Nanobody edits at a loop-rich surface of an Acidaminococcus HIT domain protein

The surface this nanobody covers on its target, a HIT domain-containing protein from Acidaminococcus, is made mostly of loops, with small contributions from helix and strand. It mixes aromatic and aliphatic side chains with polar and charged ones. The structures here are modeled, and every effect on binding is a prediction drawn from them, with nothing measured.

Target sequence: MYCLFCRFVNRELPCRIVYETDQVLAYQDWNQWAELHIIVFPKAHIGLKDKGTAAYQQAVDAMEAAVPEIEKSCGMAKVFQVIRCEREPHITQNLDHFHYHILGSSDPEAQPPTDL

Starting nanobody: QVQLQESGGGLVQAGGSLRLSCTTSGFTDSTGVISWFRQAPGEEREFVGAISIEGGITDYADSVEGRFTISRDNAKNTFYLQMNSLKTEDTAVYYCARKRIGSPHTDRPESYDVWGQGTQVTVSS

Here is the predicted structure of the unmutated complex.
């Protein structure tokens, strides 16, 4: 199965990594919904079929623990939103891989973009 | 200052192929999204497809998936729209555009702040 996030984990495609542990990887997305747009996901391929499993819960726990560390590591002084996604629908890429969008700014006084 | 210029439009018979170019200038970094839109007379601009500048990641409208391909050259100054298996309903002015920061919506014209002048594609039956 081709999965964009798994290709990032395997270094088959480059991305701008901002935080990484044994369990999660986070990168700065090219399609910026905000000044800082971080995608974080478990390194294990966790999809919709894994809901209700221990592996899914371990991934959730690792992701939640990573969020504040990611905000610190990329200098996110203002957090607009954390969007928790089980899959990322694309017209040509069906990404069934659990991930979060972390949206924010390095400016503590920033306002969220109007389209967000 | 980012500028975009389309070229390669023309007249082509149904079932044929055509390759459009979008030459870019004034890019100061390697991040962003370039998209193709099209507009038939009396219609709104319609999303055709997108490419991430740095990673070469693409996305397409359902109406063109499997027939159209977006790519970039090695110098990253030019993006291409390869159109295969053309149909008369593909007749439109084709635009390339640069997405602004702050919008999540890749398929909406209002998410784009730099536009080319457009190039006419006419598909005859």
């Amino acid at each position: 199965m081709y999965c964009l996030f798994c290709r990032f984990v395997n270094r088959e495609l480059p991305c701008r990594i901002v935080y990484e542990t044994d369990q999660v990887l986070a990168y700065q997305d090219w399609n910026q919904w905000a000044e800082l747009h971080i995608i974080v996901f478990p390194k294990a391929h966790i999809g919709l079929k894994d809901k209700g499993t221990a592996a899914y819960q371990q991934a959730v726990d690792a992701m939640e623990a990573a969020v504040p560390e990611i905000e610190k590591s990329c200098g996110m002084a203002k957090v607009f939103q954390v969007i928790r996604c089980e899959r990322e629908p694309h017209i040509t890429q069906n990404l069934d891989h659990f991930h979060y969008h972390i949206l924010g700014s390095s400016d503590p006084e920033a306002q969220p973009p109007t389209d967000l | 200052q980012v500028q975009l210029q389309e070229s390669g439009g023309g007249l082509v018979q149904a079932g044929g192929s055509l390759r459009l170019s979008c030459t870019t200038s004034g890019f100061t970094d390697s991040t962003g999204v370039i998209s193709w839109f099209r507009q038939a007379p009396g219609e709104e601009r319609e999303f055709v497809g997108a490419i991430s500048i740095e990673g070469g990641i693409t996305d397409y409208a359902d109406s063109v998936e499997g027939r159209f391909t977006i790519s970039r050259d090695n110098a990253k100054n030019t993006f291409y729209l390869q159109m295969n298996s053309l149909k008369t309903e593909d007749t439109a002015v084709y635009y390339c555009a640069r997405k602004r920061i702050g919008s999540p919506h890749t398929d909406r014209p209002e998410s784009y702040d730099v536009w080319g002048q457009g190039t006419q594609v006419t598909v005859s039956s």

Residues are numbered sequentially along each chain, so the nanobody positions follow no antibody numbering scheme. Each candidate makes one edit to the reference, meaning the best design so far, and is compared with it. The starting nanobody is the first reference.

1. The first candidate has proline in place of Gly102, a CDR3 residue whose backbone hydrogen bonds to the backbone of target Gln32. The edit is predicted to be deleterious. The variant cannot be placed on the target with confidence. Proline lacks an amide hydrogen and restricts the backbone, and either property could disrupt this pairing of main chains.

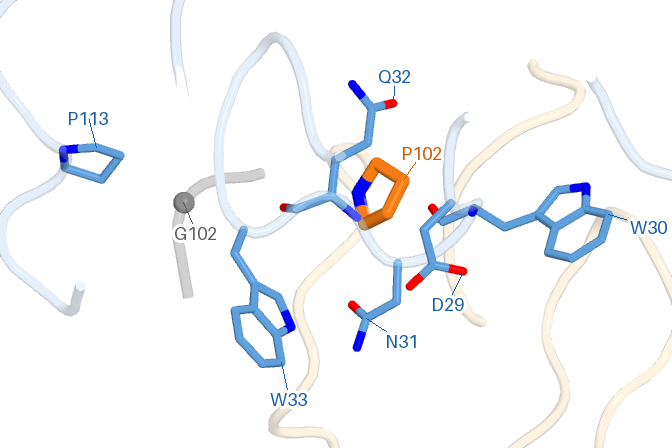
Proline (orange) in place of binder Gly102 (gray), laid onto the reference pose, with target residues including Asn31, Gln32 and Trp33 in blue. The close-ups each come from a single predicted structure, whose polar contacts are dashed; a bond that most other predictions lack is treated as absent in the text.

2. In CDR2, glycine goes in place of Asp59, which hydrogen bonds to target Thr92. Predicted affinity decreases. No reliable binding geometry emerges, but glycine has no side chain to accept a hydrogen bond, so losing the link to Thr92 is a plausible cause.

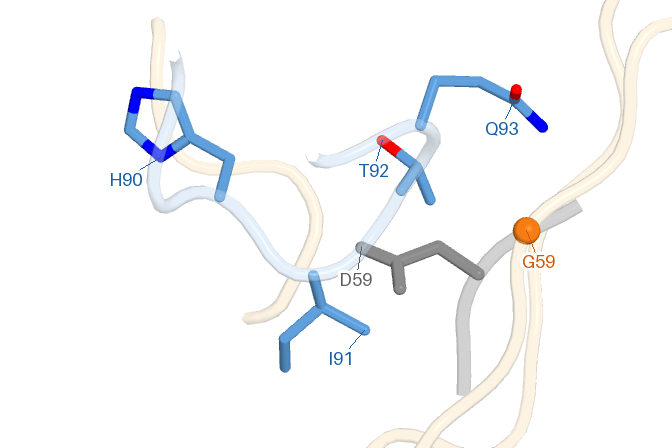
Glycine in place of binder Asp59, with target His90, Ile91, Thr92 and Gln93.

3. This candidate carries aspartate in place of Arg100, the CDR3 residue that forms a salt bridge with target Asp115. The edit is expected to hurt. The bound arrangement becomes uncertain, probably because an attractive pair of charges gives way to carboxylates that repel each other.

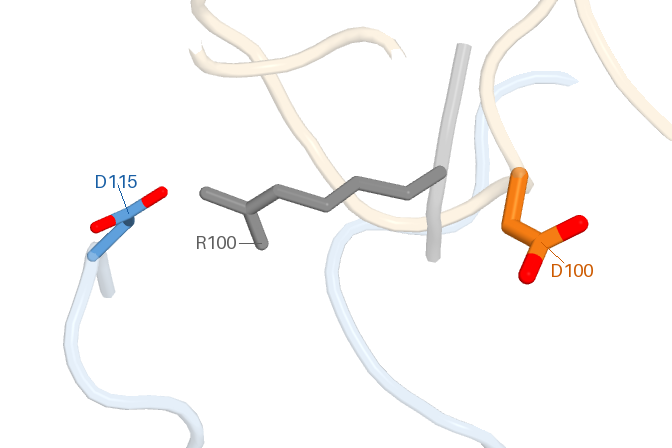
Aspartate in place of binder Arg100, laid onto the reference pose, with target Asp115.

4. Tyrosine in place of Gly102 puts an aromatic ring where the binder's backbone pairs with target Gln32. The predicted effect is negative, and the modeled complex is too uncertain to read contacts from. Tyrosine keeps the amide hydrogen that proline lacks, which suggests that bulk or backbone shape matters here.

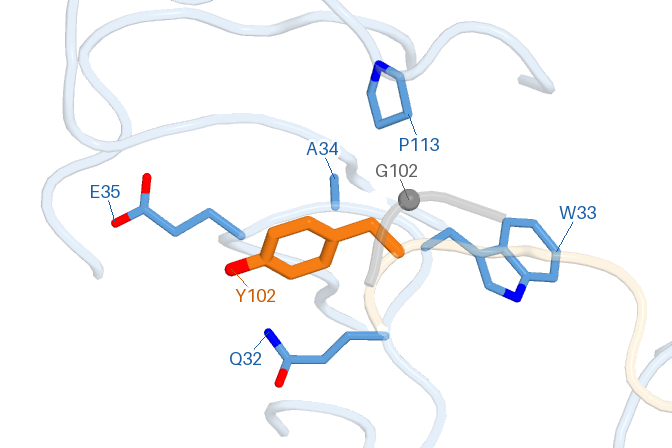
Tyrosine in place of binder Gly102, with target Gln32, Trp33, Ala34, Glu35 and Pro113.

5. In CDR1, asparagine goes in place of Gly32, which only grazes target Trp30. This is predicted to be deleterious. The variant has no dependable placement, and so faint an original contact does not explain the loss. The loop may need glycine's small size or conformational freedom.

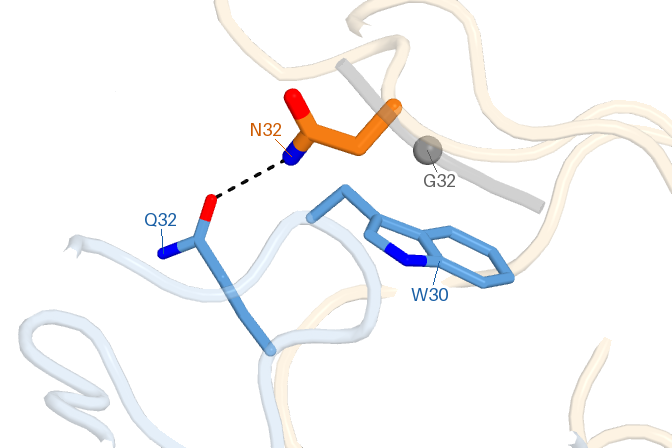
Asparagine in place of binder Gly32, with target Trp30 and Gln32.

6. Methionine in place of Gly102 gives a flexible side chain to the binder's backbone partner for target Gln32. Predicted affinity decreases, and the binding mode is unresolved. With proline, tyrosine and methionine all ranking below glycine, the likely lesson is that this close approach of backbones leaves little tolerance for a side chain.

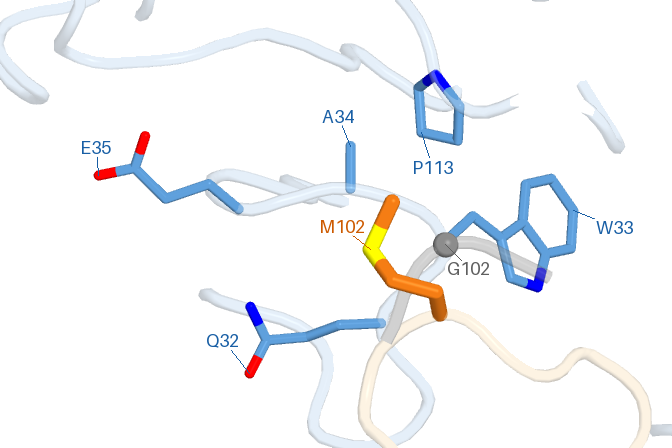
Methionine in place of binder Gly102, with target Gln32, Trp33, Ala34, Glu35 and Pro113.

7. Further along CDR3, isoleucine goes in place of Pro104, whose ring rests against target Trp33. The edit is expected to hurt. No trustworthy complex results. Proline often stacks well on tryptophan and also stiffens a loop, and isoleucine, although hydrophobic, probably reproduces neither feature.

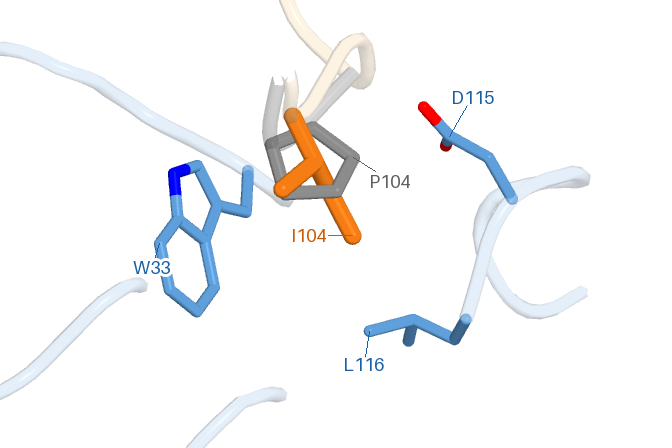
Isoleucine in place of binder Pro104, with target Trp33, Asp115 and Leu116.

8. This candidate has tyrosine in place of Thr106, a CDR3 residue in marginal contact with target Asn31. Predicted affinity increases, and the candidate becomes the reference. Tyr106 lies against target Trp30 and Ile91, while binder Ser103 gains a backbone hydrogen bond to target Asp115. The larger ring probably reaches hydrophobic surface that threonine cannot, and may settle the neighboring loop as well.

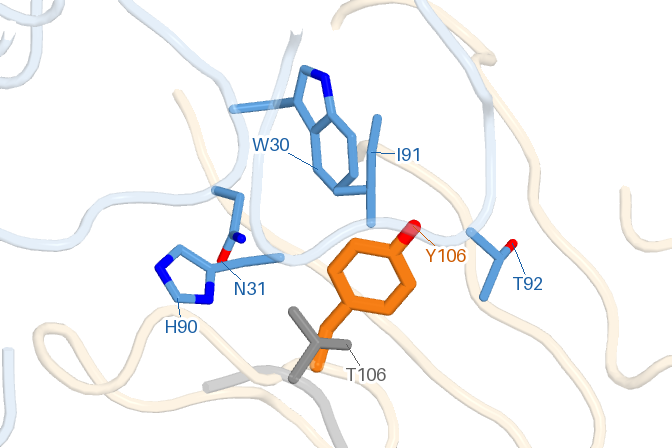
Tyrosine in place of binder Thr106, with target Trp30, Asn31, His90, Ile91 and Thr92.

9. With Tyr106 carried forward, asparagine goes in place of Ile57, a CDR2 residue that now sits against target Phe8 and Trp30. The predicted effect is strongly negative. The nanobody finds no well-defined position, presumably because a polar amide is a poor substitute for hydrocarbon beside these aromatic rings.

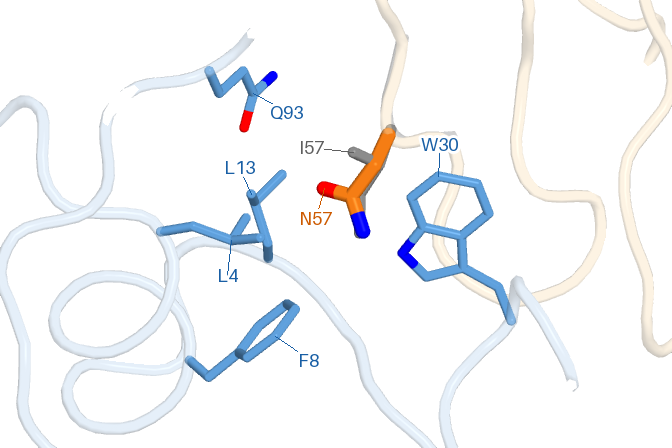
Asparagine in place of binder Ile57, laid onto the reference pose, with target Leu4, Phe8, Leu13, Trp30 and Gln93.

10. Arginine in place of Ile57 alters the same binder contact with target Phe8 and Trp30. Predicted affinity decreases sharply, and new contacts cannot be assigned reliably. Arginine can pair favorably with aromatic rings, but here its length and the cost of burying its charge probably outweigh that.

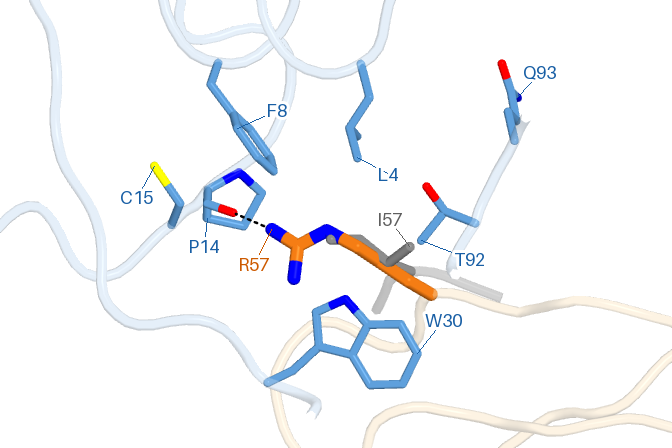
Arginine in place of binder Ile57, with target residues including Leu4, Phe8, Pro14 and Trp30.

11. Back in CDR3, arginine goes in place of Ser103, which makes a backbone hydrogen bond to target Asp115. The edit is predicted to be strongly deleterious. The complex is poorly determined, so the cause is unclear. Despite the acidic residue nearby, a long side chain may crowd the loop out of the shape that the backbone bond requires.

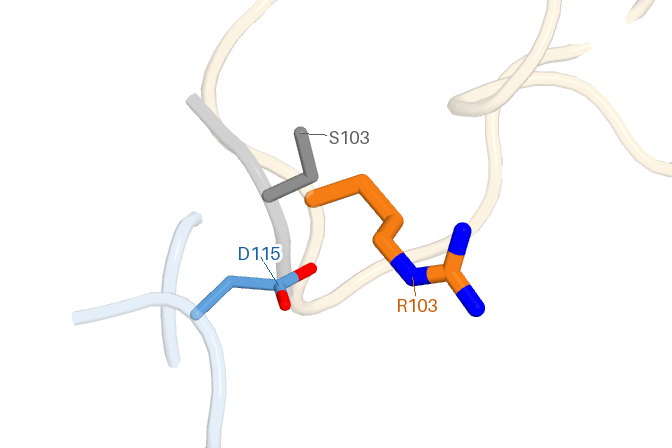
Arginine in place of binder Ser103, with target Asp115.

12. Methionine in place of Ile57 changes the binder side chain touching target Phe8 and Trp30 from branched to linear. This is expected to hurt. Met57 keeps Trp30 and reaches target Leu4 and Leu13, but no longer packs against Phe8. Staying hydrophobic may explain why it costs less than asparagine or arginine, while its flexibility may make it a looser fit than isoleucine.

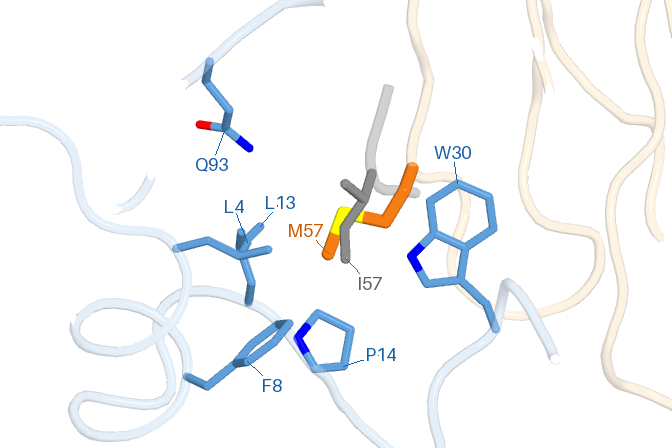
Methionine in place of binder Ile57, with target residues including Leu4, Phe8, Leu13 and Trp30.

13. Here histidine goes in place of Arg100, the binder's salt-bridge partner for target Asp115. The predicted effect is negative. His100 merely brushes target Gln32, and both the salt bridge and the backbone bond from binder Ser103 to Asp115 disappear. Histidine is shorter and mostly uncharged, so this result and the aspartate one suggest a need for reach and positive charge.

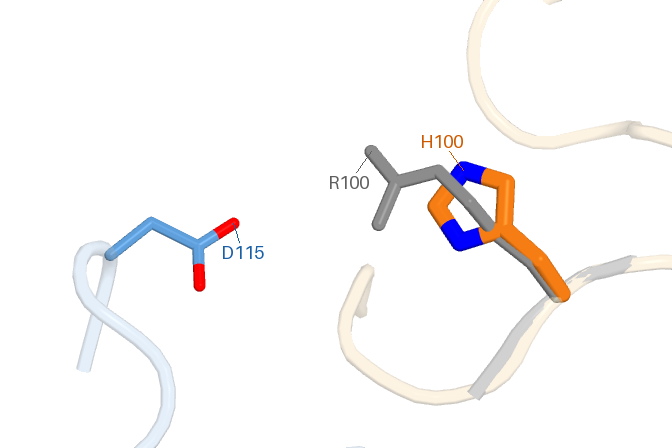
Histidine in place of binder Arg100, with target Asp115.

14. Arginine in place of Asp59 reverses the charge of the CDR2 residue that hydrogen bonds to target Thr92. The edit is expected to hurt considerably. No convincing bound structure is obtained. Since glycine also loses here, the site probably suits a short hydrogen-bond acceptor, whereas arginine is a long donor.

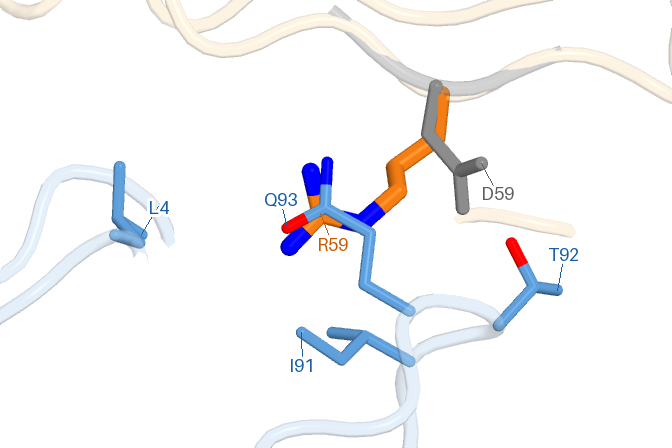
Arginine in place of binder Asp59, laid onto the reference pose, with target Leu4, Ile91, Thr92 and Gln93.

15. In CDR1, leucine goes in place of Val33, which leans on target Trp30 and Asn31. The edit is predicted to be beneficial and joins Tyr106 in the reference. Leu33 touches the same residues, although binder Thr31 loses its hydrogen bond to target Gln32 and binder Gly32 loses its backbone pairing with target Trp30. Leucine may fill the space better, but the contacts alone do not explain the gain.

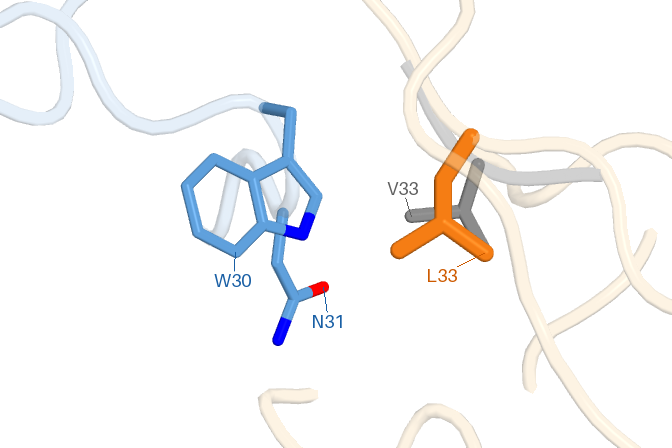
Leucine in place of binder Val33, with target Trp30 and Asn31.

16. This candidate has phenylalanine in place of Ile57, the binder residue lying against target Phe8 and Trp30. The predicted effect is positive, so the reference takes on this edit too. Phe57 packs against Trp30 but not Phe8, and binder Thr31 now meets Trp30 as well. Binder Leu33 loses its packing with target Asn31, and binder Glu54 loses a salt bridge to target Arg16. A rigid aromatic ring may cover Trp30 well enough to outweigh those losses.

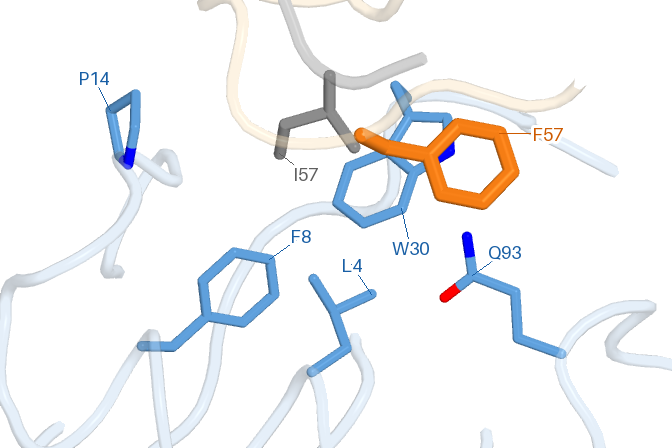
Phenylalanine in place of binder Ile57, with target Leu4, Phe8, Pro14, Trp30 and Gln93.

17. Methionine goes in place of Gly55, a CDR2 residue that scarcely reaches target Pro14. Predicted affinity decreases, and the reference stands. Met55 lies along target Pro14, Cys15 and Arg16. Binder Thr31 trades its packing on target Trp30 for a hydrogen bond to target Gln32, while binder Leu33 and Glu54 regain their contacts with target Asn31 and Arg16, respectively. These added contacts do not account for the decline, which may reflect poorer coverage of Trp30 or a loop that prefers glycine.

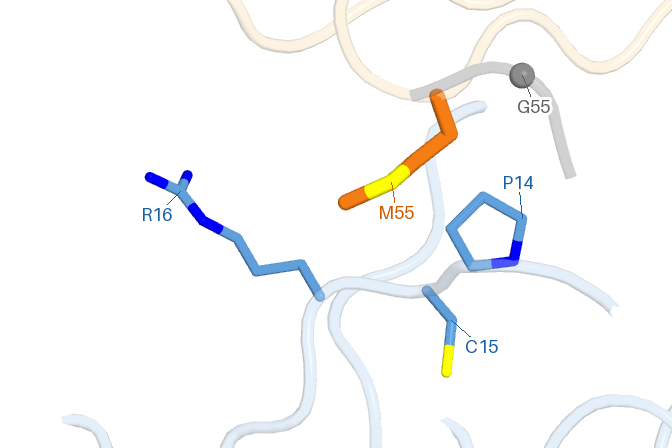
Methionine in place of binder Gly55, with target Pro14, Cys15 and Arg16.

The best design overall is candidate 16, which combines leucine in place of Val33, phenylalanine in place of Ile57 and tyrosine in place of Thr106. Its predicted binding is far better than that of the starting nanobody, and its interface is modeled with moderate confidence.

Final nanobody: QVQLQESGGGLVQAGGSLRLSCTTSGFTDSTGLISWFRQAPGEEREFVGAISIEGGFTDYADSVEGRFTISRDNAKNTFYLQMNSLKTEDTAVYYCARKRIGSPHYDRPESYDVWGQGTQVTVSS

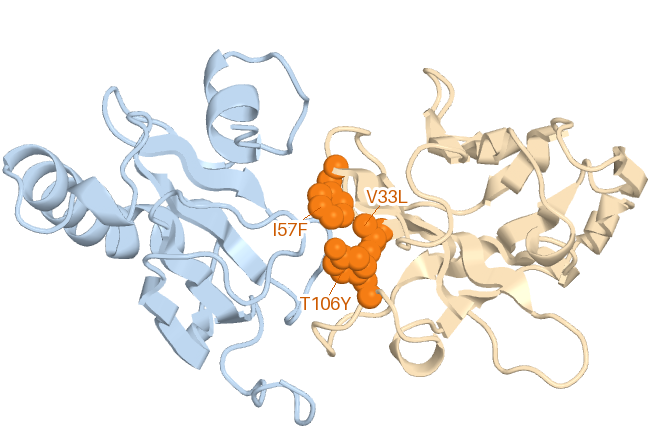
The whole final complex, with the target in pale blue, the binder in pale orange, and binder Leu33, Phe57 and Tyr106 as orange spheres.

For this target, the predictions favor hydrophobic coverage of its Trp30, which binder Thr31, Leu33, Ser52 and Phe57 surround in the final model. Leucine is preferred to valine at binder position 33. At 57, phenylalanine leads, followed by isoleucine and then methionine, with asparagine and arginine far behind. Tyrosine is preferred to threonine at 106, perhaps because it offers both a ring and a far-reaching hydroxyl: it packs against target Trp30 and Ile91 when introduced, but hydrogen bonds to target Thr92 in the final model.

Around that patch, the predictions favor keeping the binder's short acceptor Asp59 for target Thr92, its long, positive Arg100 and small Ser103 for target Asp115, Gly102 for the backbone of target Gln32, and Pro104 for target Trp33. Binder Lys99 and Ile101 also engage the target loop from Asn31 to Ala34, though no candidate tests them. The edits to avoid are those that put polar or charged residues at binder position 57, remove or reverse the charges at 59 and 100, disturb the compact stretch from Gly102 to Pro104, or add bulk at Gly32 or Gly55.